Interviewer: This site on the divalent-cation tolerance protein CutA mixes many glutamates with lysines and exposed aromatic rings. How does an antibody Fv cover such a surface when its charged groups are so comfortable in water?

The target sequence: MLGTYTVILITVPTREEALKISRDLLEKKLIACINILDNVHSLYWWKGKIEEGKELLLVIKTRLDLFEKVLESVKRLHSYEVPEVIALPIIAGNRDYLKWIDESVEA

The starting Fv: VH: EVQLVESGGGLVQPGGSLRLSCAASGFTIRKYVIHWVRQAPGKGLEWVAYIIVKTGDTSYADSVKGRFTISADTSKNTAYLQMNSLRAEDTAVYYCARDEIGFRPSLKMDYWGQGTLVTVSS VL: DIQMTQSPSSLSASVGDRVTITCRASQSILNFLAWYQQKPGKAPKLLIYSASKLHSGVPSRFSGSRSGTDFTLTISSLQPEDFATYYCQQSDDTPFTFGQGTKVEIK

A model of the two together, with the target as the first chain:
């Protein structure tokens, strides 16, 4: 149905944490693919000021109905108390790729 | 109210081992990164290691990799630096410092301990 | 490793003088630089973070700026309590290296 597949975006502070989260989610078959983008310059509001940080961006592809399980695992492993974990719907895609997502994650 | 207190420094022979402690009060270390920074007598500051206390993730300066191990015990609100295979060049005052990791702020070591002296001499 | 070249290594100044200390990074570190003050026998104190942001409780006579890979700490009107050694530290990538320090003396 609509919103069957999703891209989940996560920011993390270190490469070690990025890899730990990536391996955990893949091993549990909660996600099909994750891209790790280094050297993300973040600007954000914090306690009334615009603050800056260096982060990594994780780009996950999976089924939307697995989001809550992904969120639970990420919150456990993430060093931030309130981690950024947000889902975007995949509105269209290569059918063979989307089928591969189904085959790669738990039923 | 926020305090960090280092202890465990002293005189040790080359090749020896020493364990430093960093006892925290006025805050919970689980929400922080704890750094160790050292300063040889009459010299500048050198970053040594960190631990992200919540996850146990660590990083080390090349000069200490394989010899030093940073750890933390949240039940005691204390971080540790285990130093093995000590060398004369490890002689320094060792400071611990905290760094908040809430919404991923920039590195800011806002509170430091007063330091503990480690002397490595034959 | 990112090298931080700090200059001068020492300077003498009178109360009321404008003092400028510089750090140069061996590569781009964006705004990920902090300045610390250290008095003899004491731990360092944070002055400036993110290149130009004043830490809580630090007098407004302290300021920081960036031009490319060059960073400047300025004390607009030197006070008796400002005689100390000053260090920059980059926070872009581990190891989080310091400059070698600048000793500010009264003369």
């Amino acid at each position: 149905m609509l919103g069957t597949y999703t891209v989940i975006l996560i920011t993390v502070p270190t490469r070690e944490e990025a890899l730990k989260i990536s391996r955990d989610l893949l091993e549990k078959k909660l996600i099909a693919c994750i891209n790790i983008l280094d050297n993300v310059h973040s600007l954000y509001w914090w306690k009334g000021k615009i603050e800056e940080g260096k982060e990594l961006l994780l780009v996950i592809k999976t089924r939307l109905d697995l989001f809550e399980k992904v969120l639970e695992s990420v919150k456990r492993l993430h060093s931030y108390e309130v981690p950024e974990v947000i889902a975007l719907p995949i509105i269209a895609g290569n059918r063979d790729y989307l089928k591969w997502i189904d085959e790669s994650v738990e039923a | 109210e926020v305090q960090l207190v280092e202890s465990g420094g002293g005189l040790v022979q080359p090749g020896g081992s020493l364990r430093l402690s960093c006892a925290a009060s006025g805050f919970t270390i689980r929400k922080y990164v704890i750094h160790w920074v050292r300063q040889a007598p009459g010299k500048g500051l050198e970053w040594v290691a960190y631990i992200i206390v919540k996850t146990g993730d660590t990083s080390y300066a090349d000069s200490v990799k394989g010899r030093f191990t940073i750890s933390a015990d949240t039940s005691k609100n204390t971080a540790y630096l285990q130093m093995n295979s000590l060398r004369a060049e490890d002689t320094a005052v060792y400071y611990c410092a905290r760094d908040e990791i809430g919404f991923r702020p920039s590195l800011k070591m806002d509170y430091w301990g007063q330091g503990t002296l480690v002397t490595v001499s034959s | 490793d990112i090298q931080m070249t700090q200059s001068p290594s020492s300077l003498s100044a009178s109360v009321g003088d404008r003092v400028t200390i510089t750090c140069r990074a061996s590569q781009s570190i964006l705004n990920f630089l902090a300045w610390y003050q250290q008095k003899p026998g004491k731990a360092p104190k944070l002055l400036i973070y993110s290149a130009s942001k004043l830490h809580s409780g630090v007098p407004s006579r302290f300021s920081g700026s960036r031009s490319g890979t060059d960073f400047t700490l300025t004390i607009s009107s030197l006070q008796p309590e400002d005689f100390a050694t000053y260090y920059c530290q980059q926070s872009d990538d581990t190891p989080f290296t310091f400059g070698q320090g600048t000793k500010v003396e009264i003369k």

Designer: It has to offer them partners in exchange for that water. Every structure and binding effect here is computed from a modelled interface, not measured. Numbering runs sequentially along each chain, without an antibody scheme, and residues with no chain label are the target's.

Interviewer: The starting design is our incumbent, the best so far. What about light-chain p.Leu30Asn + p.Phe32Lys + p.Asp93Trp?

Designer: The leucine rests on His41, the phenylalanine covers His41, Glu52, Gly53 and target Lys54, and the aspartate grazes that lysine. The variant is predicted to destabilize the complex greatly. No reliable pose emerges, so lost hydrophobic cover is only a possible cause.

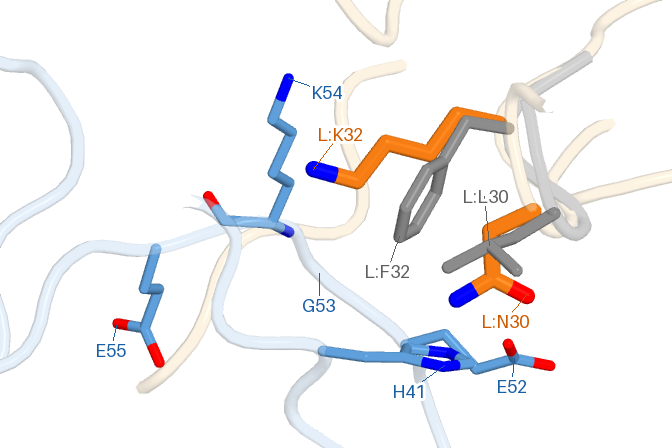
Light-chain p.Phe32Lys + p.Leu30Asn overlaid on the incumbent's pose near His41 and Glu52, with old side chains gray, new ones orange and target residues blue. Dashes in these pictures mark polar contacts in a single prediction; the description keeps to bonds found in a majority of the models.

Interviewer: And heavy-chain p.Asp57Glu?

Designer: The aspartate forms a salt bridge with Lys20, close to the like charges of Glu16 and Glu17. The predicted effect is positive, making this the incumbent. Glutamate gives up the bridge and keeps those acidic neighbours, but hydrogen-bonds to Thr14 and lies against Thr14 and Glu16. Its extra methylene probably supplies the reach.

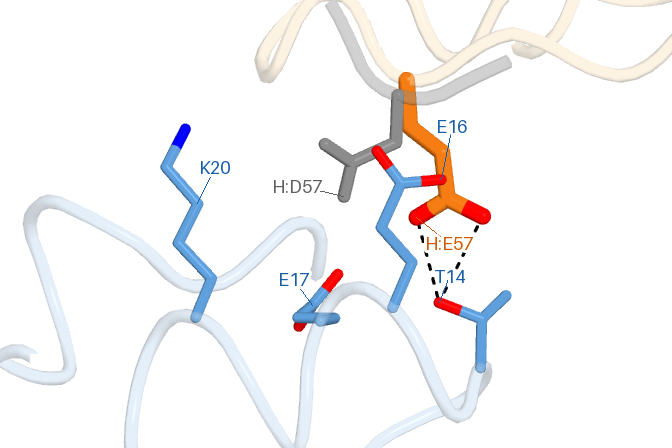
Heavy-chain p.Asp57Glu with Thr14, Glu16, Glu17 and Lys20.

Interviewer: How about heavy-chain p.Ile52His + p.Pro105Phe + p.Lys108His?

Designer: The isoleucine brushes Thr14 and Ser79, the proline sits against Pro13 and Tyr80, and the lysine pairs with Glu51. The predicted effect is strongly negative. The binder cannot be placed with confidence, and no single mutation can be blamed.

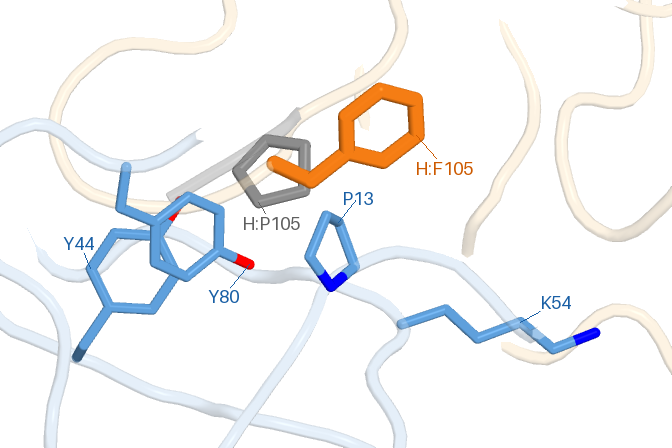
Heavy-chain p.Pro105Phe with Pro13, Tyr44 and Tyr80.

Interviewer: What does heavy-chain p.Ile52Tyr do alone?

Designer: It replaces that faint contact with Thr14 and Ser79, and is predicted to destabilize the complex. The ring presses on Pro13, Thr14 and Ser79, while heavy-chain Gly102 loses its backbone hydrogen bond with Glu81. Added bulk may displace the neighbouring loop.

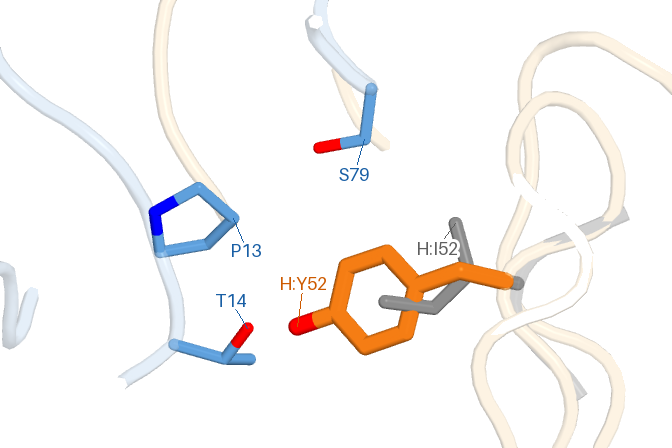
Heavy-chain p.Ile52Tyr with Pro13, Thr14 and Ser79.

Interviewer: And heavy-chain p.Pro105Lys?

Designer: The proline lies on Pro13 and Tyr80. Predicted stability is essentially unchanged, so the incumbent stays. Lysine only skims Tyr44 and Glu52, and contacts elsewhere with Glu81 and Thr11 disappear. The contacts don't explain this tolerance.

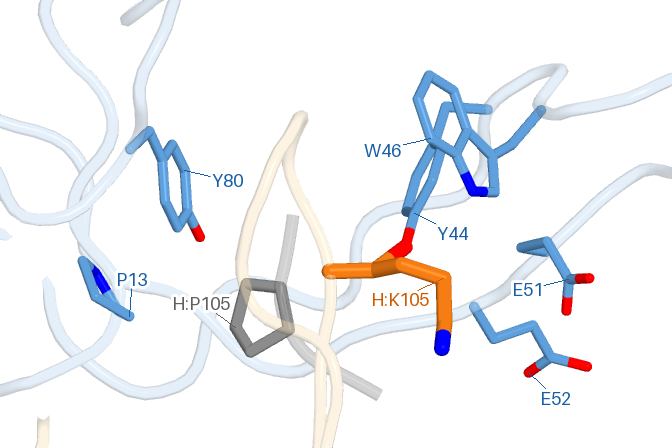
Heavy-chain p.Pro105Lys with Pro13, Tyr44, Glu52 and Tyr80.

Interviewer: What of heavy-chain p.Leu107Tyr + light-chain p.Leu30Asp?

Designer: The heavy-chain leucine has no lasting contact, and the light-chain one touches His41. The pair is predicted to stabilize the complex, and both are carried forward. Tyrosine lies over Gly53 and target Lys54, hydrogen-bonding to that lysine's backbone, while aspartate hardly reaches His41. The tyrosine's contacts could explain the gain, but neither mutation is isolated.

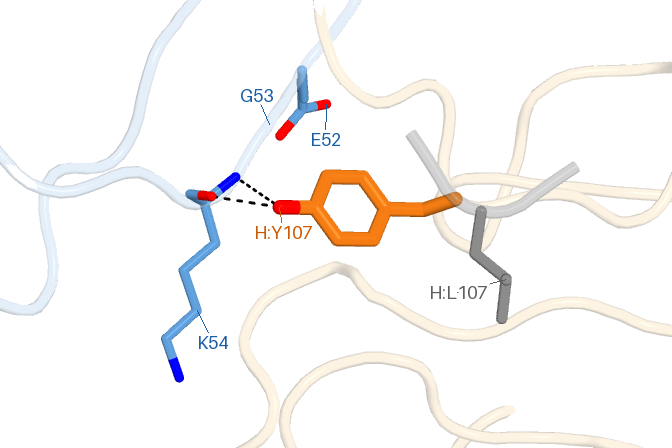
Heavy-chain p.Leu107Tyr with target Glu52, Gly53 and Lys54.

Interviewer: Now heavy-chain p.Lys54Arg + p.Phe103Tyr + light-chain p.Asp30Phe?

Designer: The lysine hydrogen-bonds to the backbone of Lys75, His78 and Tyr80 and pairs with Glu81. The phenylalanine meets Tyr44, Trp46 and Val82, and the aspartate grazes His41. Here the predicted effect is negative. Arginine merely leans on Ser79 and Glu81, tyrosine misses Tyr44, and the new phenylalanine finds no partner. Losing the backbone bonds is a plausible cost.

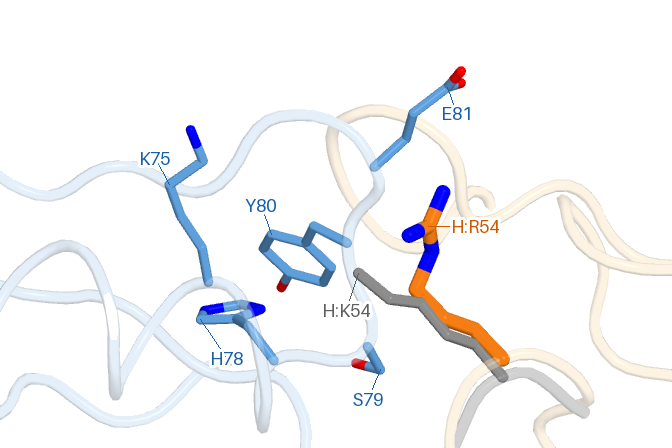
Heavy-chain p.Lys54Arg with Lys75, His78, Tyr80 and Glu81.

Interviewer: What happens with heavy-chain p.Lys31Ser + p.Ser106Arg + p.Lys108Arg?

Designer: The first lysine touches Glu81, the serine has no steady partner, and the second lysine only brushes Glu51. Together the mutations are predicted to stabilize the complex, giving a new incumbent. Both arginines form salt bridges with Glu51, and heavy-chain Arg106 also hydrogen-bonds to Tyr44 and rests on Trp46. The new serine barely reaches Glu81, and a bridge to Lys47 is lost. Flat, cationic guanidinium groups probably suit this acidic and aromatic patch, though credit belongs to the set.

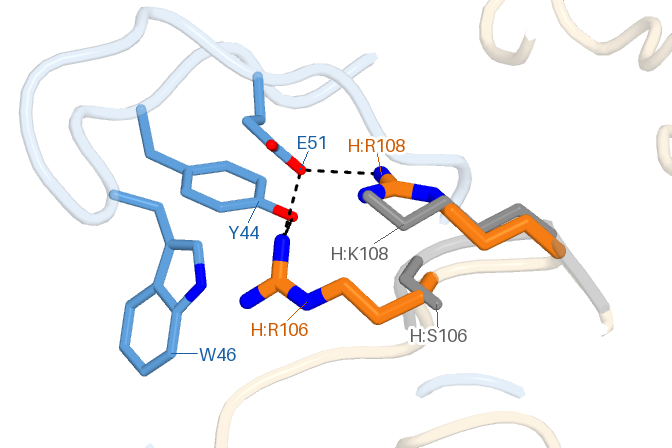
Heavy-chain p.Ser106Arg + p.Lys108Arg with Tyr44, Trp46 and Glu51.

Interviewer: And heavy-chain p.Tyr50Val?

Designer: The tyrosine just grazes Thr14. Its replacement has a large negative predicted effect. Valine makes no lasting contact, and CDR-H3 contacts shift, with packing lost on Tyr44, Tyr80 and Pro13 despite gains elsewhere. The ring may support that loop from within the antibody.

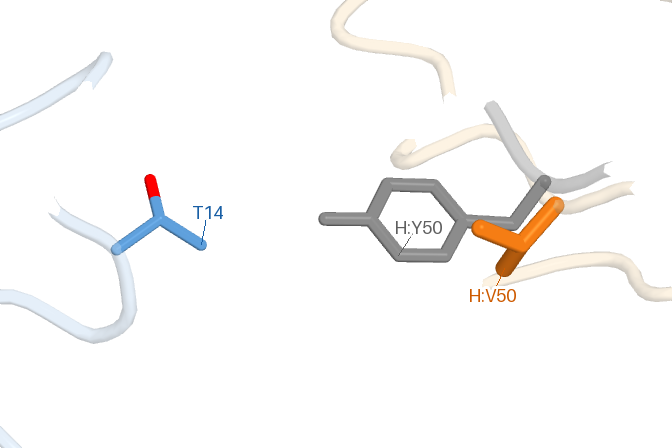
Heavy-chain p.Tyr50Val with Thr14.

Interviewer: What about light-chain p.Tyr49Arg?

Designer: This framework tyrosine hydrogen-bonds to Glu51. The mutation is predicted to destabilize the complex. Arginine bridges to Glu51 but sits near the positive target Lys49, and heavy-chain Arg106 and Arg108 both lose their Glu51 bridges. It seems to compete for an acid that already has partners.

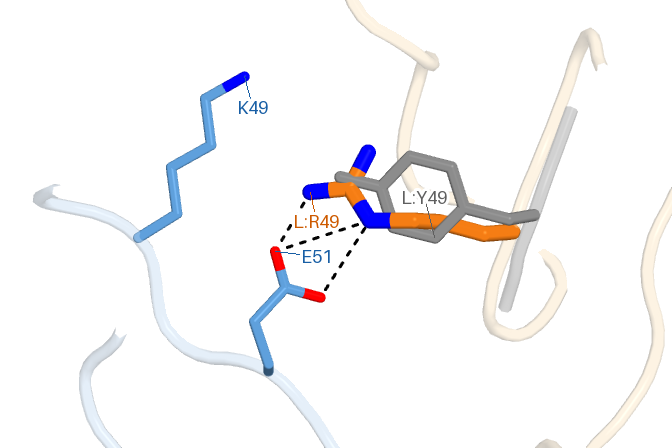
Light-chain p.Tyr49Arg with target Lys49 and Glu51.

Interviewer: How does heavy-chain p.Arg30Tyr + p.Ile101Trp fare?

Designer: The arginine pairs with Glu81, and the isoleucine contacts Pro13 and Tyr80. The prediction is negative. Tryptophan keeps both contacts and adds a hydrogen bond to Ser79, but tyrosine engages nothing, and heavy-chain Lys54 loses its bond to Lys75. Either the missing salt bridge or crowding by the indole could be responsible.

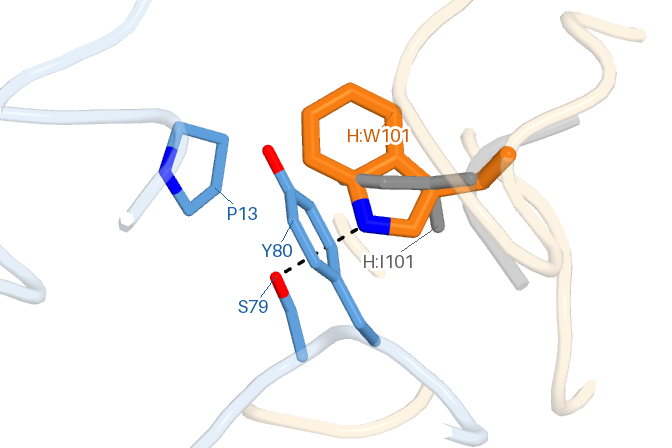
Heavy-chain p.Ile101Trp with Pro13, Ser79 and Tyr80.

Interviewer: And heavy-chain p.Glu57Thr + p.Arg106Ser?

Designer: The glutamate holds Thr14 and touches Glu16, while the arginine engages Tyr44, Trp46 and Glu51. This pair is predicted to destabilize the complex severely. Threonine retains only Glu16, and serine reaches nothing. Two separate footholds vanish, and both may contribute.

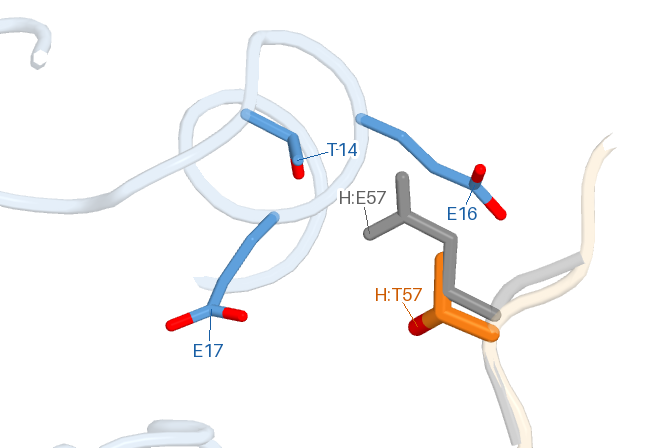
Heavy-chain p.Glu57Thr with Thr14, Glu16 and Glu17.

Interviewer: What of heavy-chain p.Glu57Asp + p.Arg104Gly?

Designer: The glutamate bonds to Thr14. The arginine lies along Tyr44 and Tyr80 and bridges to Glu55 and Glu84. The predicted effect is strongly negative. Aspartate returns to Lys20, and glycine scarcely meets the two tyrosines. Losing two salt bridges and loosening the loop probably compound the loss at Thr14.

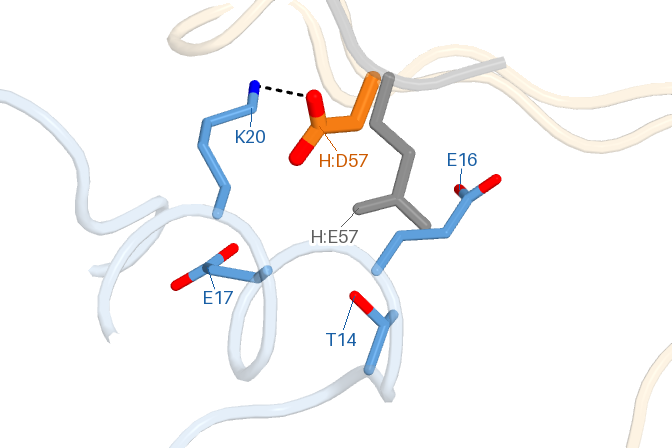
Heavy-chain p.Glu57Asp with Thr14, Glu16, Glu17 and Lys20.

Interviewer: Now heavy-chain p.Tyr50Leu + light-chain p.Tyr49Leu?

Designer: The first tyrosine skims Thr14, and the second hydrogen-bonds to Glu51. A large destabilization is predicted. Neither leucine holds the target, and other residues lose contacts with Lys75 and Pro13. That fits a supporting role for the heavy-chain ring, although the light-chain mutation may share the blame.

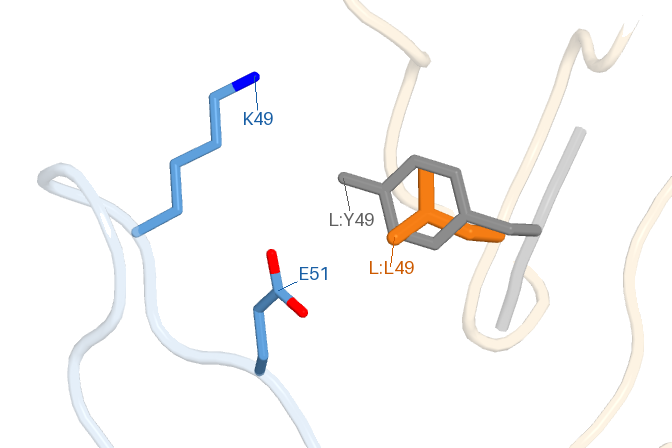
Light-chain p.Tyr49Leu with target Lys49 and Glu51.

Interviewer: What does heavy-chain p.Glu57Thr do by itself?

Designer: It removes the glutamate that contacts Thr14 and Glu16, and is predicted to destabilize the complex greatly. Threonine makes no stable contact, and CDR-H3 loses some packing on Tyr44 and Pro13. Reaching Thr14 appears to matter more than relieving charge repulsion.

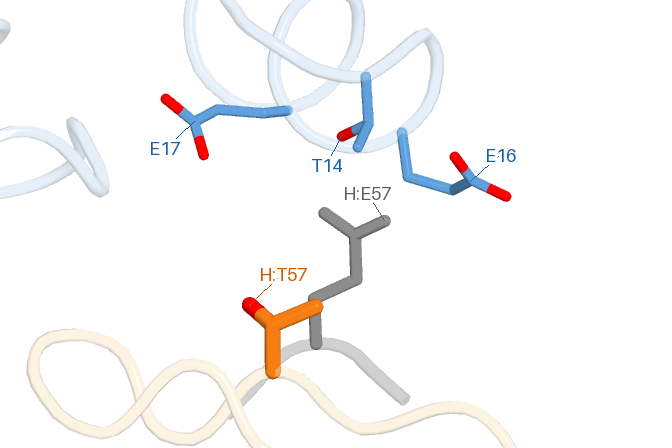
Heavy-chain p.Glu57Thr beside Thr14, Glu16 and Glu17.

Interviewer: And heavy-chain p.Glu57Asn + p.Arg106Met + p.Tyr107Trp?

Designer: The glutamate holds Thr14, the arginine spans Tyr44, Trp46 and Glu51, and the tyrosine by now only brushes target Lys54. The prediction is sharply negative. Asparagine hydrogen-bonds to Glu17 and Lys20, methionine keeps only Trp46, and tryptophan touches Thr14. These contacts apparently cannot replace the polar ones given up.

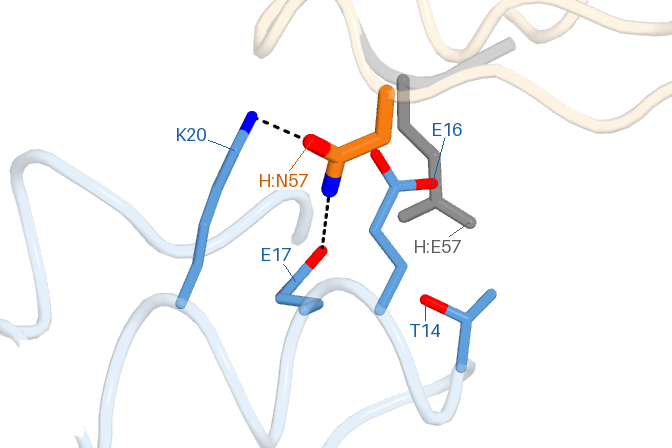
Heavy-chain p.Glu57Asn with Thr14, Glu16, Glu17 and Lys20.

Interviewer: How about heavy-chain p.Lys54Glu + p.Arg104Ile + light-chain p.Leu54Tyr?

Designer: The lysine bonds to the backbone of Lys75, His78 and Tyr80, the arginine pairs with Glu55 and Glu84, and the leucine grazes target Lys49. The variant is predicted to destabilize the complex severely, and has no trustworthy pose. Removing two cations and adding an acid probably suits this acidic surface poorly.

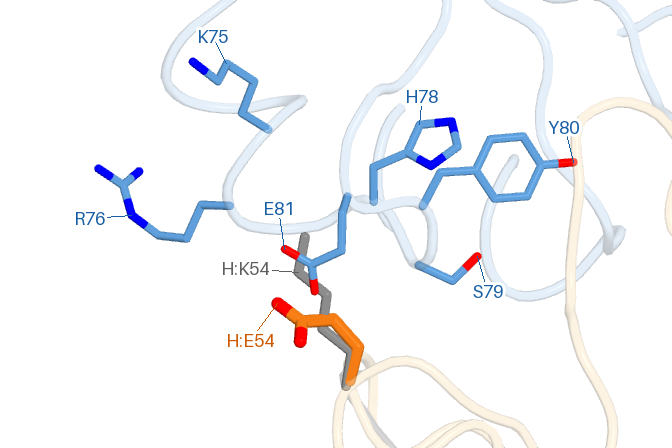
Heavy-chain p.Lys54Glu overlaid on the incumbent's pose near Lys75, His78 and Tyr80.

Interviewer: And heavy-chain p.Lys54Asn?

Designer: Besides those backbone bonds, the lysine rests against His78 and Ser79. The predicted effect is large and negative. Asparagine bonds only to the Ser79 backbone, and contacts elsewhere with Tyr44, Glu51 and His41 are lost. Lysine likely caps the carbonyls exposed at a helix end, an arrangement that neither asparagine nor arginine reproduces.

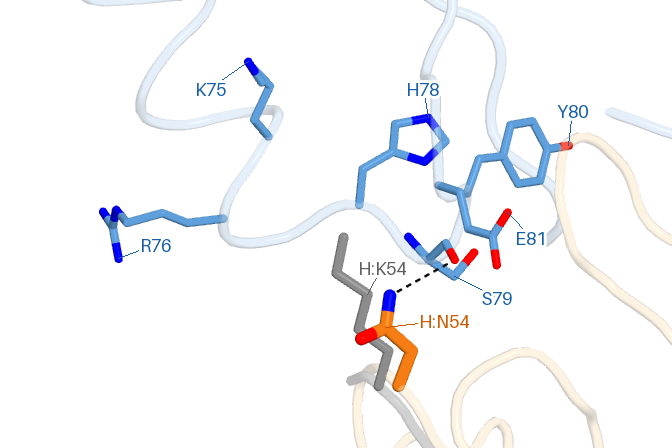
Heavy-chain p.Lys54Asn with Lys75, His78, Ser79 and Tyr80.

Interviewer: Which design comes out best overall?

Designer: The one carrying heavy-chain p.Lys31Ser + p.Asp57Glu + p.Ser106Arg + p.Leu107Tyr + p.Lys108Arg and light-chain p.Leu30Asp. Its interface is modelled with confidence, and the predicted effect relative to the start is strongly positive.

Its sequence: VH: EVQLVESGGGLVQPGGSLRLSCAASGFTIRSYVIHWVRQAPGKGLEWVAYIIVKTGETSYADSVKGRFTISADTSKNTAYLQMNSLRAEDTAVYYCARDEIGFRPRYRMDYWGQGTLVTVSS VL: DIQMTQSPSSLSASVGDRVTITCRASQSIDNFLAWYQQKPGKAPKLLIYSASKLHSGVPSRFSGSRSGTDFTLTISSLQPEDFATYYCQQSDDTPFTFGQGTKVEIK

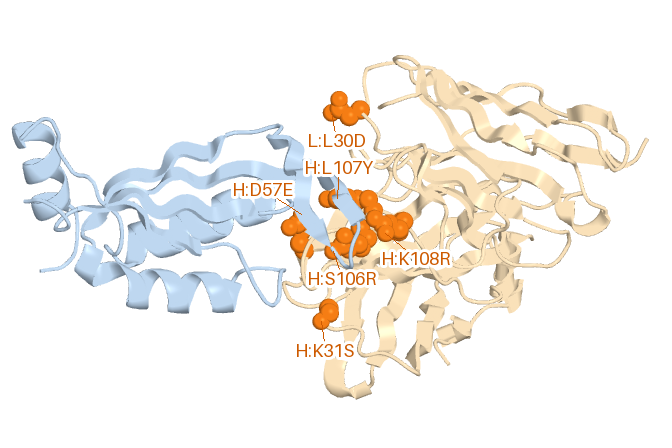
The whole final complex, with the target pale blue, the binder pale orange and side chains that differ from the start as orange spheres.

Interviewer: So what does this target want from a binder?

Designer: The predictions favor long, precisely placed charged side chains. In CDR-H2, that means heavy-chain Lys54 for the backbone of Lys75, His78 and Tyr80, and heavy-chain Glu57 to reach Thr14. In CDR-H3, on evidence from combined mutations, they favor heavy-chain Arg104 facing Glu55 and Glu84, heavy-chain Arg106 and Arg108 facing Glu51, and heavy-chain Tyr107 alongside.

Hydrophobic cover comes from heavy-chain Ile101 and Phe103 and light-chain Phe32, though none is varied alone, while heavy-chain Pro105 tolerates lysine. The predictions also favor keeping heavy-chain Tyr50, despite its minimal contact, and light-chain Tyr49 as a neutral partner for Glu51. They disfavor shortening the charged anchors, adding bulk at heavy-chain position 52, and crowding another cation onto Glu51 beside target Lys49.